Scientist: The target is a tautomerase family protein from Sedimenticola: MPIVTITLRAGRPASEIRAIMDAVHNATVNAFDVPETSRNQRLVEIAPEYLFYPQGRSEDFLTVEIASFPGRPPEQKAALFQQITTNLQQAADIAPGDVMILIHEPPKQNWGINGRPASQHKPRA

The starting minibinder is: MSRKEAYERFKELIEKFKEFQLSYYKGAGVSEEALAFLDRLHDRLQARYLEEYEALIEGEESEEVLEFLVELNYVDYQAESHEEFQAYLRR

Every structure and binding effect here is a model's prediction, not an experimental finding.

What is the impact of L56H+V65Y? Binder L56 rests against target K122, and V65 against N114.

Colleague: Predicted binding is about the same, so the starting design remains the current lead. H56 shifts to target P123, and Y65 hydrogen-bonds to R116 and H121, apparently just trading contacts.

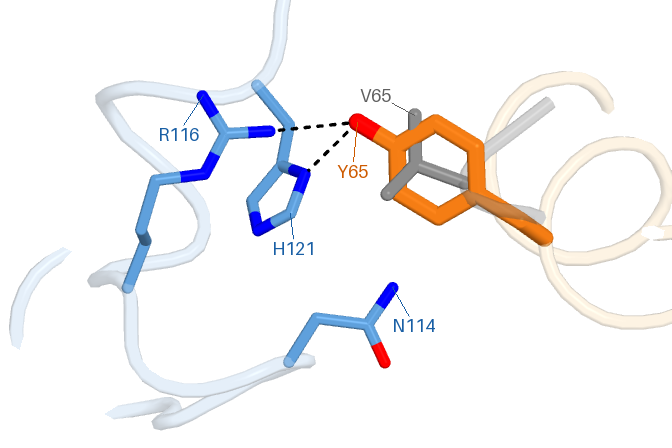
V65Y near target N114, R116 and H121, with the old side chain gray, the new one orange and target residues blue. In every panel, a dashed line is a polar contact in that particular model; the text goes by what most predictions agree on, which may be fewer bonds.

Scientist: Does F20L+L56I+F68L+D76N keep, gain or lose binding? F20 touches target E75, L56 touches K122, F68 meets M1 and I113, and D76 forms salt bridges with K108 and K122.

Colleague: It is expected to lose binding, with no reliable placement on the target. Neutralizing an aspartate between two lysines may contribute, as may shrinking two aromatics.

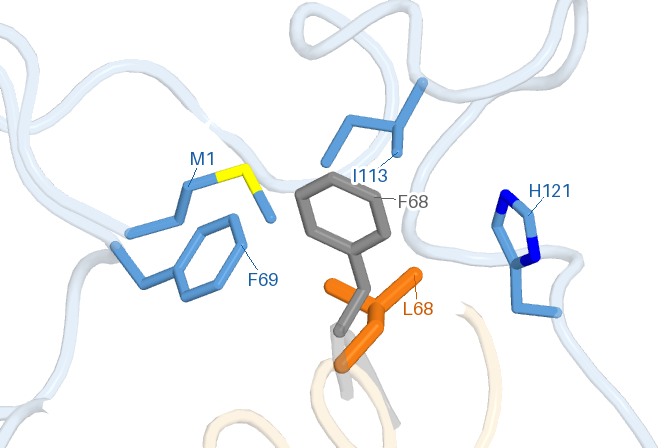
F68L near target M1, F69, I113 and H121.

Scientist: Summarize the consequence of Y74R+H82N. Y74 hydrogen-bonds to target D33, and H82 lies against P73 and P74.

Colleague: Reduced predicted binding, and an uncertain docking position. Arginine could in principle pair with D33, but both substitutions remove rings that probably help seat the binder.

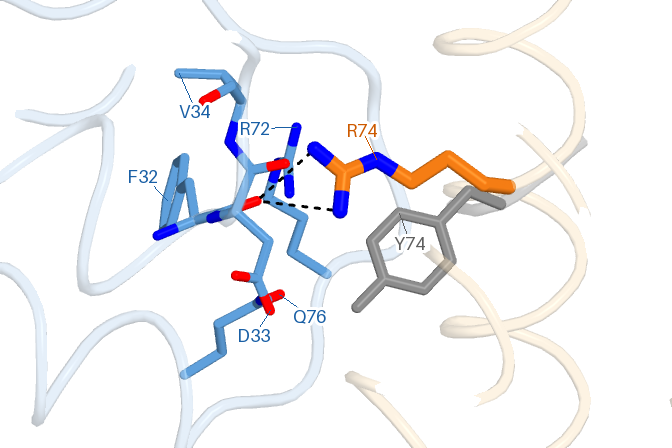
Y74R near target D33, R72 and Q76.

Scientist: Should I prioritize Y25K+N73W? Y25 only grazes target E75, and N73 grazes K122.

Colleague: No, predicted binding falls sharply, leaving no dependable pose. Such light original contacts don't explain so large a drop.

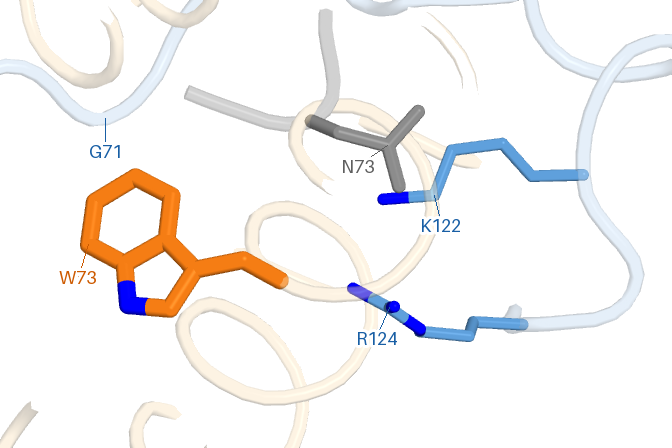
N73W laid onto the earlier design's pose, near target G71, K122 and R124.

Scientist: Would ordering F20H+Y49Q+N73E+H82I give me a better binder? F20 touches target E75, N73 brushes K122, H82 meets P73 and P74, and Y49 has no consistent partner.

Colleague: No, a worse one is predicted, and its placement is unresolved. Losing Y49 might disturb the binder's own packing, but no substitution can be singled out.

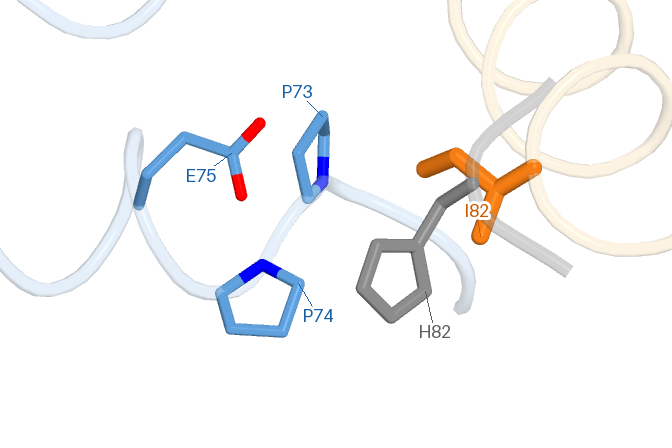
H82I near target P73, P74 and E75.

Scientist: Should I expect Y24F+F68M+V75T+Q78T to change binding? Y24 touches target E75, F68 meets M1 and I113, V75 covers F69, G71 and R72, and Q78 hydrogen-bonds to R72 and Q76.

Colleague: Yes, greatly for the better in the predictions, and it becomes the current lead. F24 keeps target E75, M68 adds F69 and H121, T75 keeps F69 and R72, and T78 hydrogen-bonds to G71's backbone. Short threonines may suit this close approach to the target loop, though the four share the credit.

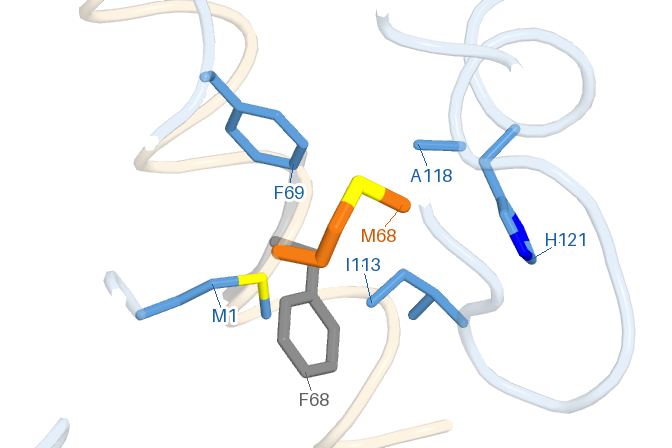
F68M near target M1, F69, I113 and H121.

Scientist: What is the impact of D76A+T78V? D76 pairs with target K108 and K122, and T78 bonds to G71's backbone.

Colleague: Predicted binding decreases. A76 hardly reaches target K108, while V78 rests on R72 and P73. Losing the carboxylate and hydroxyl removes the salt bridges and hydrogen bond, which nonpolar contact probably cannot replace.

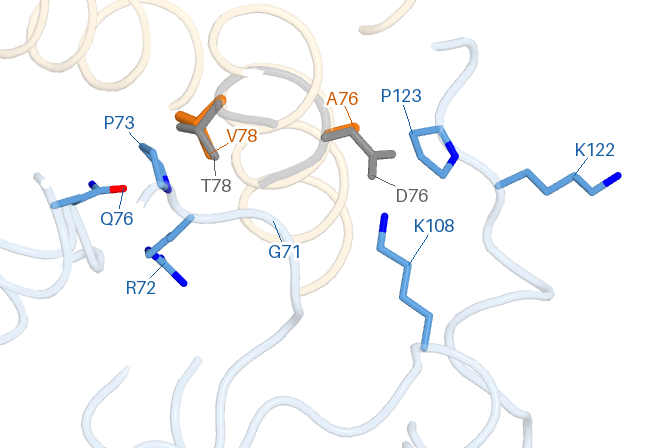
T78V and D76A near target G71, R72, P73, K108 and K122.

Scientist: Does F17Y+S62P+M68F+T75V keep, gain or lose binding? F17 touches target P73 and Q76, S62 skims N114, M68 spans M1, F69, I113 and H121, and T75 meets F69 and R72.

Colleague: It is expected to lose a great deal. Y17 drops target Q76, F68 drops F69 and H121, V75 regains G71, and P62 still skims N114. Two substitutions revert part of the earlier gain, but the tyrosine or rigid proline could also be responsible.

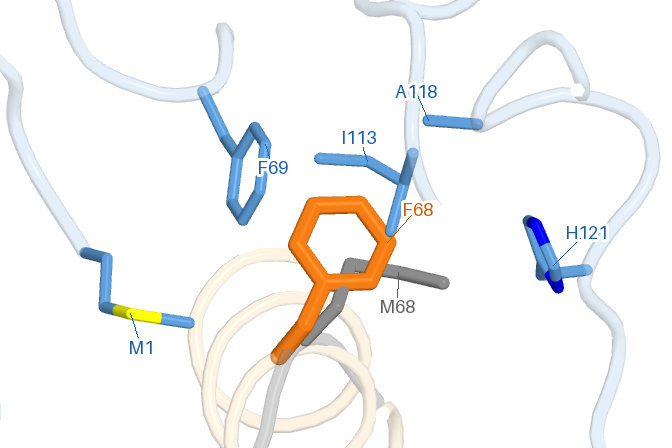
M68F near target M1, F69, I113 and H121.

Scientist: Summarize the consequence of E64K+H82A. E64 touches target I113 and N114, and H82 covers P73 and P74.

Colleague: Reduced predicted binding. K64 only brushes target N114, and A82 keeps just P73. Rings pack well against prolines, and alanine likely offers too little surface.

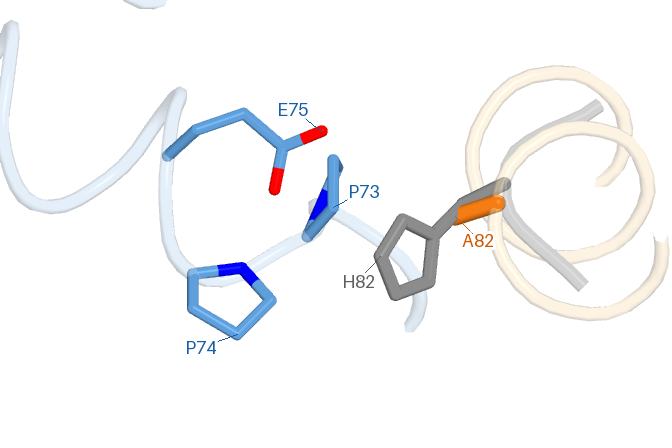
H82A near target P73, P74 and E75.

Scientist: Should I prioritize E67Y+Y74H+A79V+H82L? E67 grazes target S38, Y74 hydrogen-bonds to D33 and Q76, A79 shares a backbone hydrogen bond with G71, and H82 covers P73 and P74.

Colleague: No, predicted binding falls steeply, with no trustworthy pose. Valine may crowd the backbone contact, and histidine may fall short of tyrosine's partners.

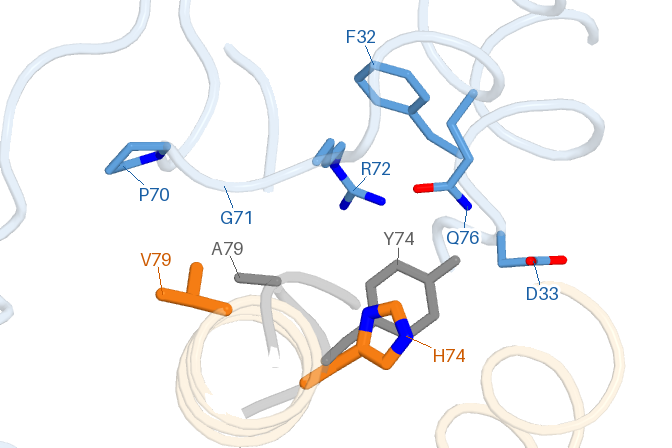
Y74H and A79V near target D33, G71, R72 and Q76.

Scientist: Would ordering F20L+Y25N+L56Y+L72M give me a better binder? F20 touches target E75, Q76 and A79, Y25 hydrogen-bonds to E75, L56 meets K122, and L72 meets F69, K108 and K122.

Colleague: No, a much worse one is predicted. Y56 adds target P123 and M72 adds A118, but L20 and N25 lose steady contact. The binder's first helix probably needs large rings to reach the E75 patch.

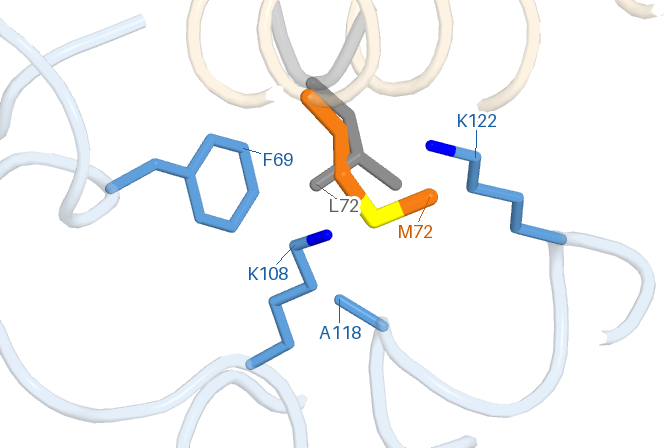
L72M near target F69, K108, A118 and K122.

Scientist: Should I expect L69V+E71R+Y74L+T78R to change binding? L69 touches target H121, E71 pairs with R72 and bonds to M1's backbone, Y74 bonds to D33 and Q76, and T78 to G71.

Colleague: Yes, much for the worse in the predictions, and no clear pose emerges. Two new arginines near target R72 plausibly replace attraction with repulsion.

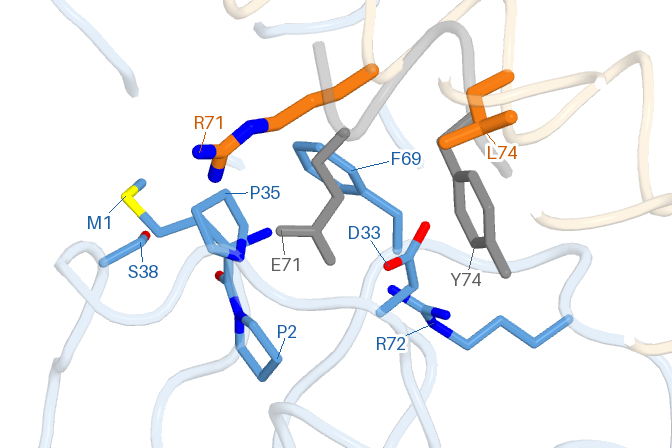
E71R and Y74L near target M1, D33, F69 and R72.

Scientist: What is the impact of F17Y+E71D+L72I+H82R? F17 touches target P73 and Q76, E71 meets M1, P2, F69 and R72, L72 meets F69, K108 and K122, and H82 covers P73 and P74.

Colleague: Predicted binding decreases. The shorter D71 keeps the salt bridge but loses target P2, Y17 loses Q76, and I72 swaps K122 for A118. R82 leaves P73 and bonds to G71's backbone. Small packing losses may add up.

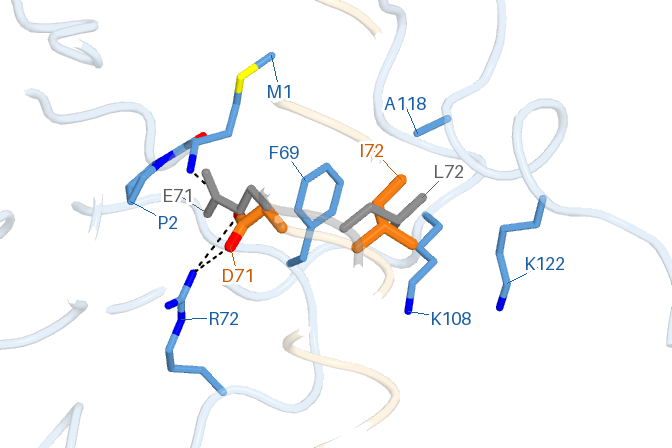
E71D and L72I near target M1, P2, F69, R72 and K108.

Scientist: Does L13A+Y25F keep, gain or lose binding? L13 lies against target D33 and P35, and Y25 hydrogen-bonds to E75.

Colleague: It is expected to gain, and becomes the current lead. A13 scarcely touches target D33, while F25 rests on E75 and binder Q21 supplies a hydrogen bond there. The ring at 25 seems more useful than its hydroxyl, though less bulk at 13 might also help.

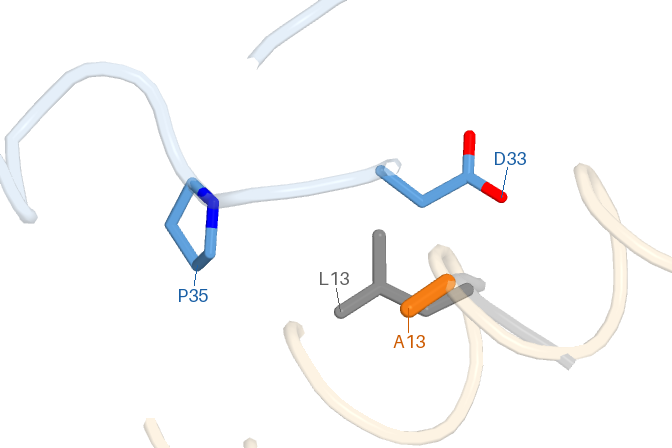
L13A near target D33 and P35.

Scientist: Summarize the consequence of E64Y+D76H. E64 grazes target I113, and D76 forms a salt bridge with K108.

Colleague: Reduced predicted binding. Y64 makes only glancing contacts, and H76 hydrogen-bonds to target K108 without a negative charge. As with the asparagine and alanine mutants, losing that charge is a plausible cause.

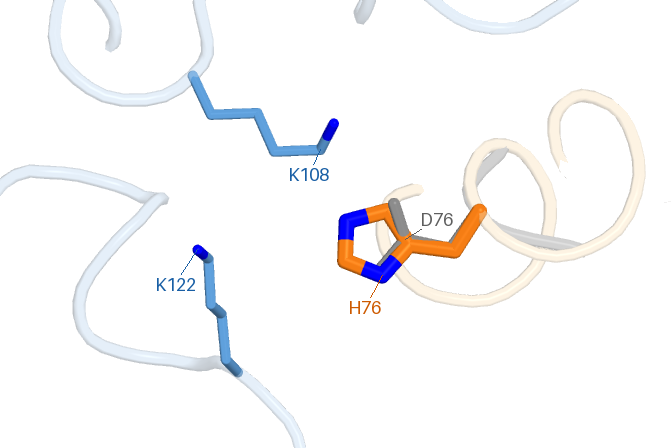
D76H near target K108 and K122.

Scientist: Should I prioritize E12F+M68F? E12 has no regular partner, and M68 spans target M1, F69, I113 and H121.

Colleague: No particular reason, as predicted binding barely changes and the current lead stays. F12 remains unengaged, and F68 trades target M1 for A118. Either hydrophobic residue seems to fit at 68, so methionine alone is unlikely to explain the earlier gain.

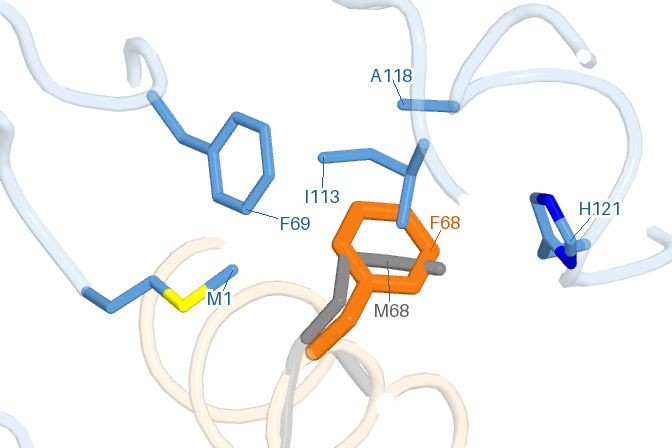
M68F near target M1, F69, I113, A118 and H121.

Scientist: Would ordering R9F+E54A give me a better binder? R9 touches target P35, and E54 has no lasting contact.

Colleague: Yes, a better one is predicted, and it becomes the current lead. F9 covers target D33, V34 and P35, while A54 stays off the interface. The ring likely suits the nonpolar valine and proline, although an indirect effect of E54A is possible.

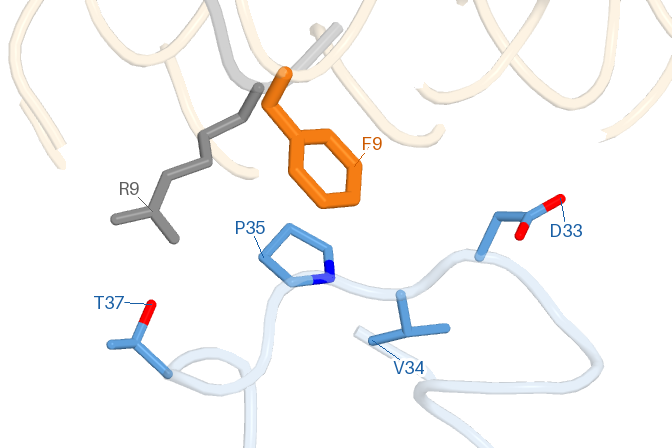
R9F near target D33, V34 and P35.

Scientist: Should I expect Y74F+H82F to change binding? Y74 hydrogen-bonds to target D33 and Q76, and H82 touches P73.

Colleague: Yes, for the worse in the predictions. F82 adds target P74 and E75, and F74 still packs against D33 and R72, but both hydrogen bonds disappear. The missing hydroxyl probably costs more than the extra packing returns.

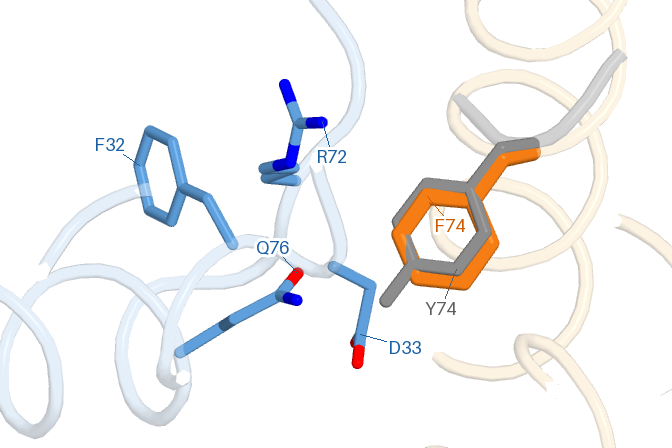
Y74F near target D33, R72 and Q76.

Scientist: What is the impact of F17M+L56F+Y74L+H82Y? F17 touches target P73 and Q76, L56 meets K122 and P123, Y74 bonds to D33 and Q76, and H82 touches P73.

Colleague: Predicted binding decreases sharply. F56 adds target H121 and Y82 keeps P73, but M17 and L74 retain only faint contacts. Removing two rings around target Q76 likely outweighs the addition.

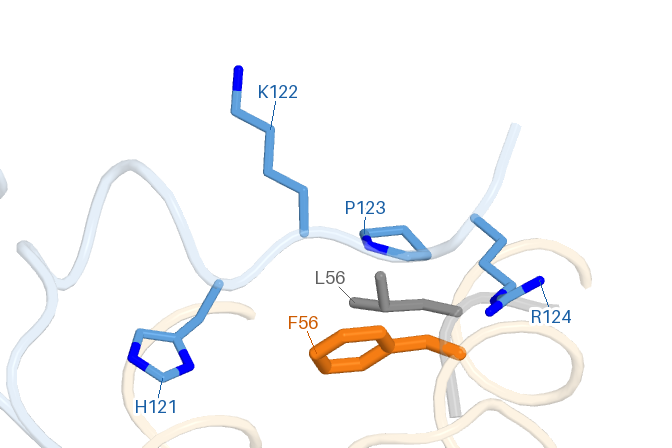
L56F near target H121, K122 and P123.

Scientist: Which design is best overall?

Colleague: The current lead, carrying R9F+L13A+Y24F+Y25F+E54A+F68M+V75T+Q78T. It is predicted to bind far better than the start, with a confidently modelled interface: MSRKEAYEFFKEAIEKFKEFQLSFFKGAGVSEEALAFLDRLHDRLQARYLEEYAALIEGEESEEVLEMLVELNYTDYTAESHEEFQAYLRR

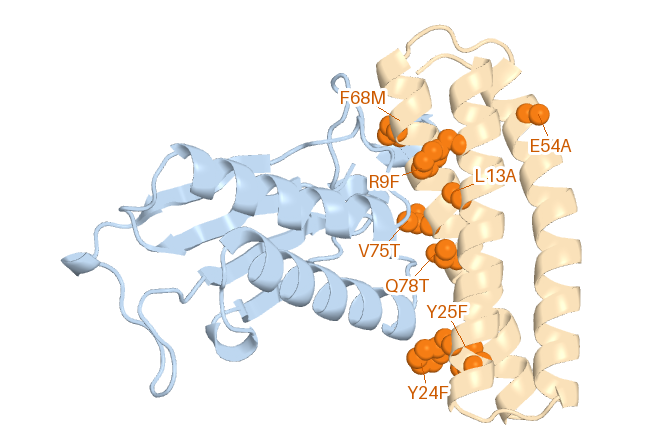
The final complex, target pale blue and binder pale orange, with side chains that differ from the start as orange spheres.

Scientist: So what does this target want from a binder?

Colleague: The predictions favor aromatics along the binder's first helix: F9 on target V34 and P35, F17 on P73, and F20, F24 and F25 around E75. On the third helix, they favor methionine or phenylalanine at 68 and leucine at 72 against target F69, with acidic E71 facing R72 and D76 facing K108 and K122. Binder Y74 offers its hydroxyl to target D33 and Q76, compact T75, T78 and A79 fit along the F69 to R72 stretch, and H82 rests on P73.

They disfavor removing those acidic charges, adding arginines near target R72, shrinking the rings at 17, 20 and 25, or replacing Y74 or H82. Because substitutions always come in groups, each single-position preference remains an inference.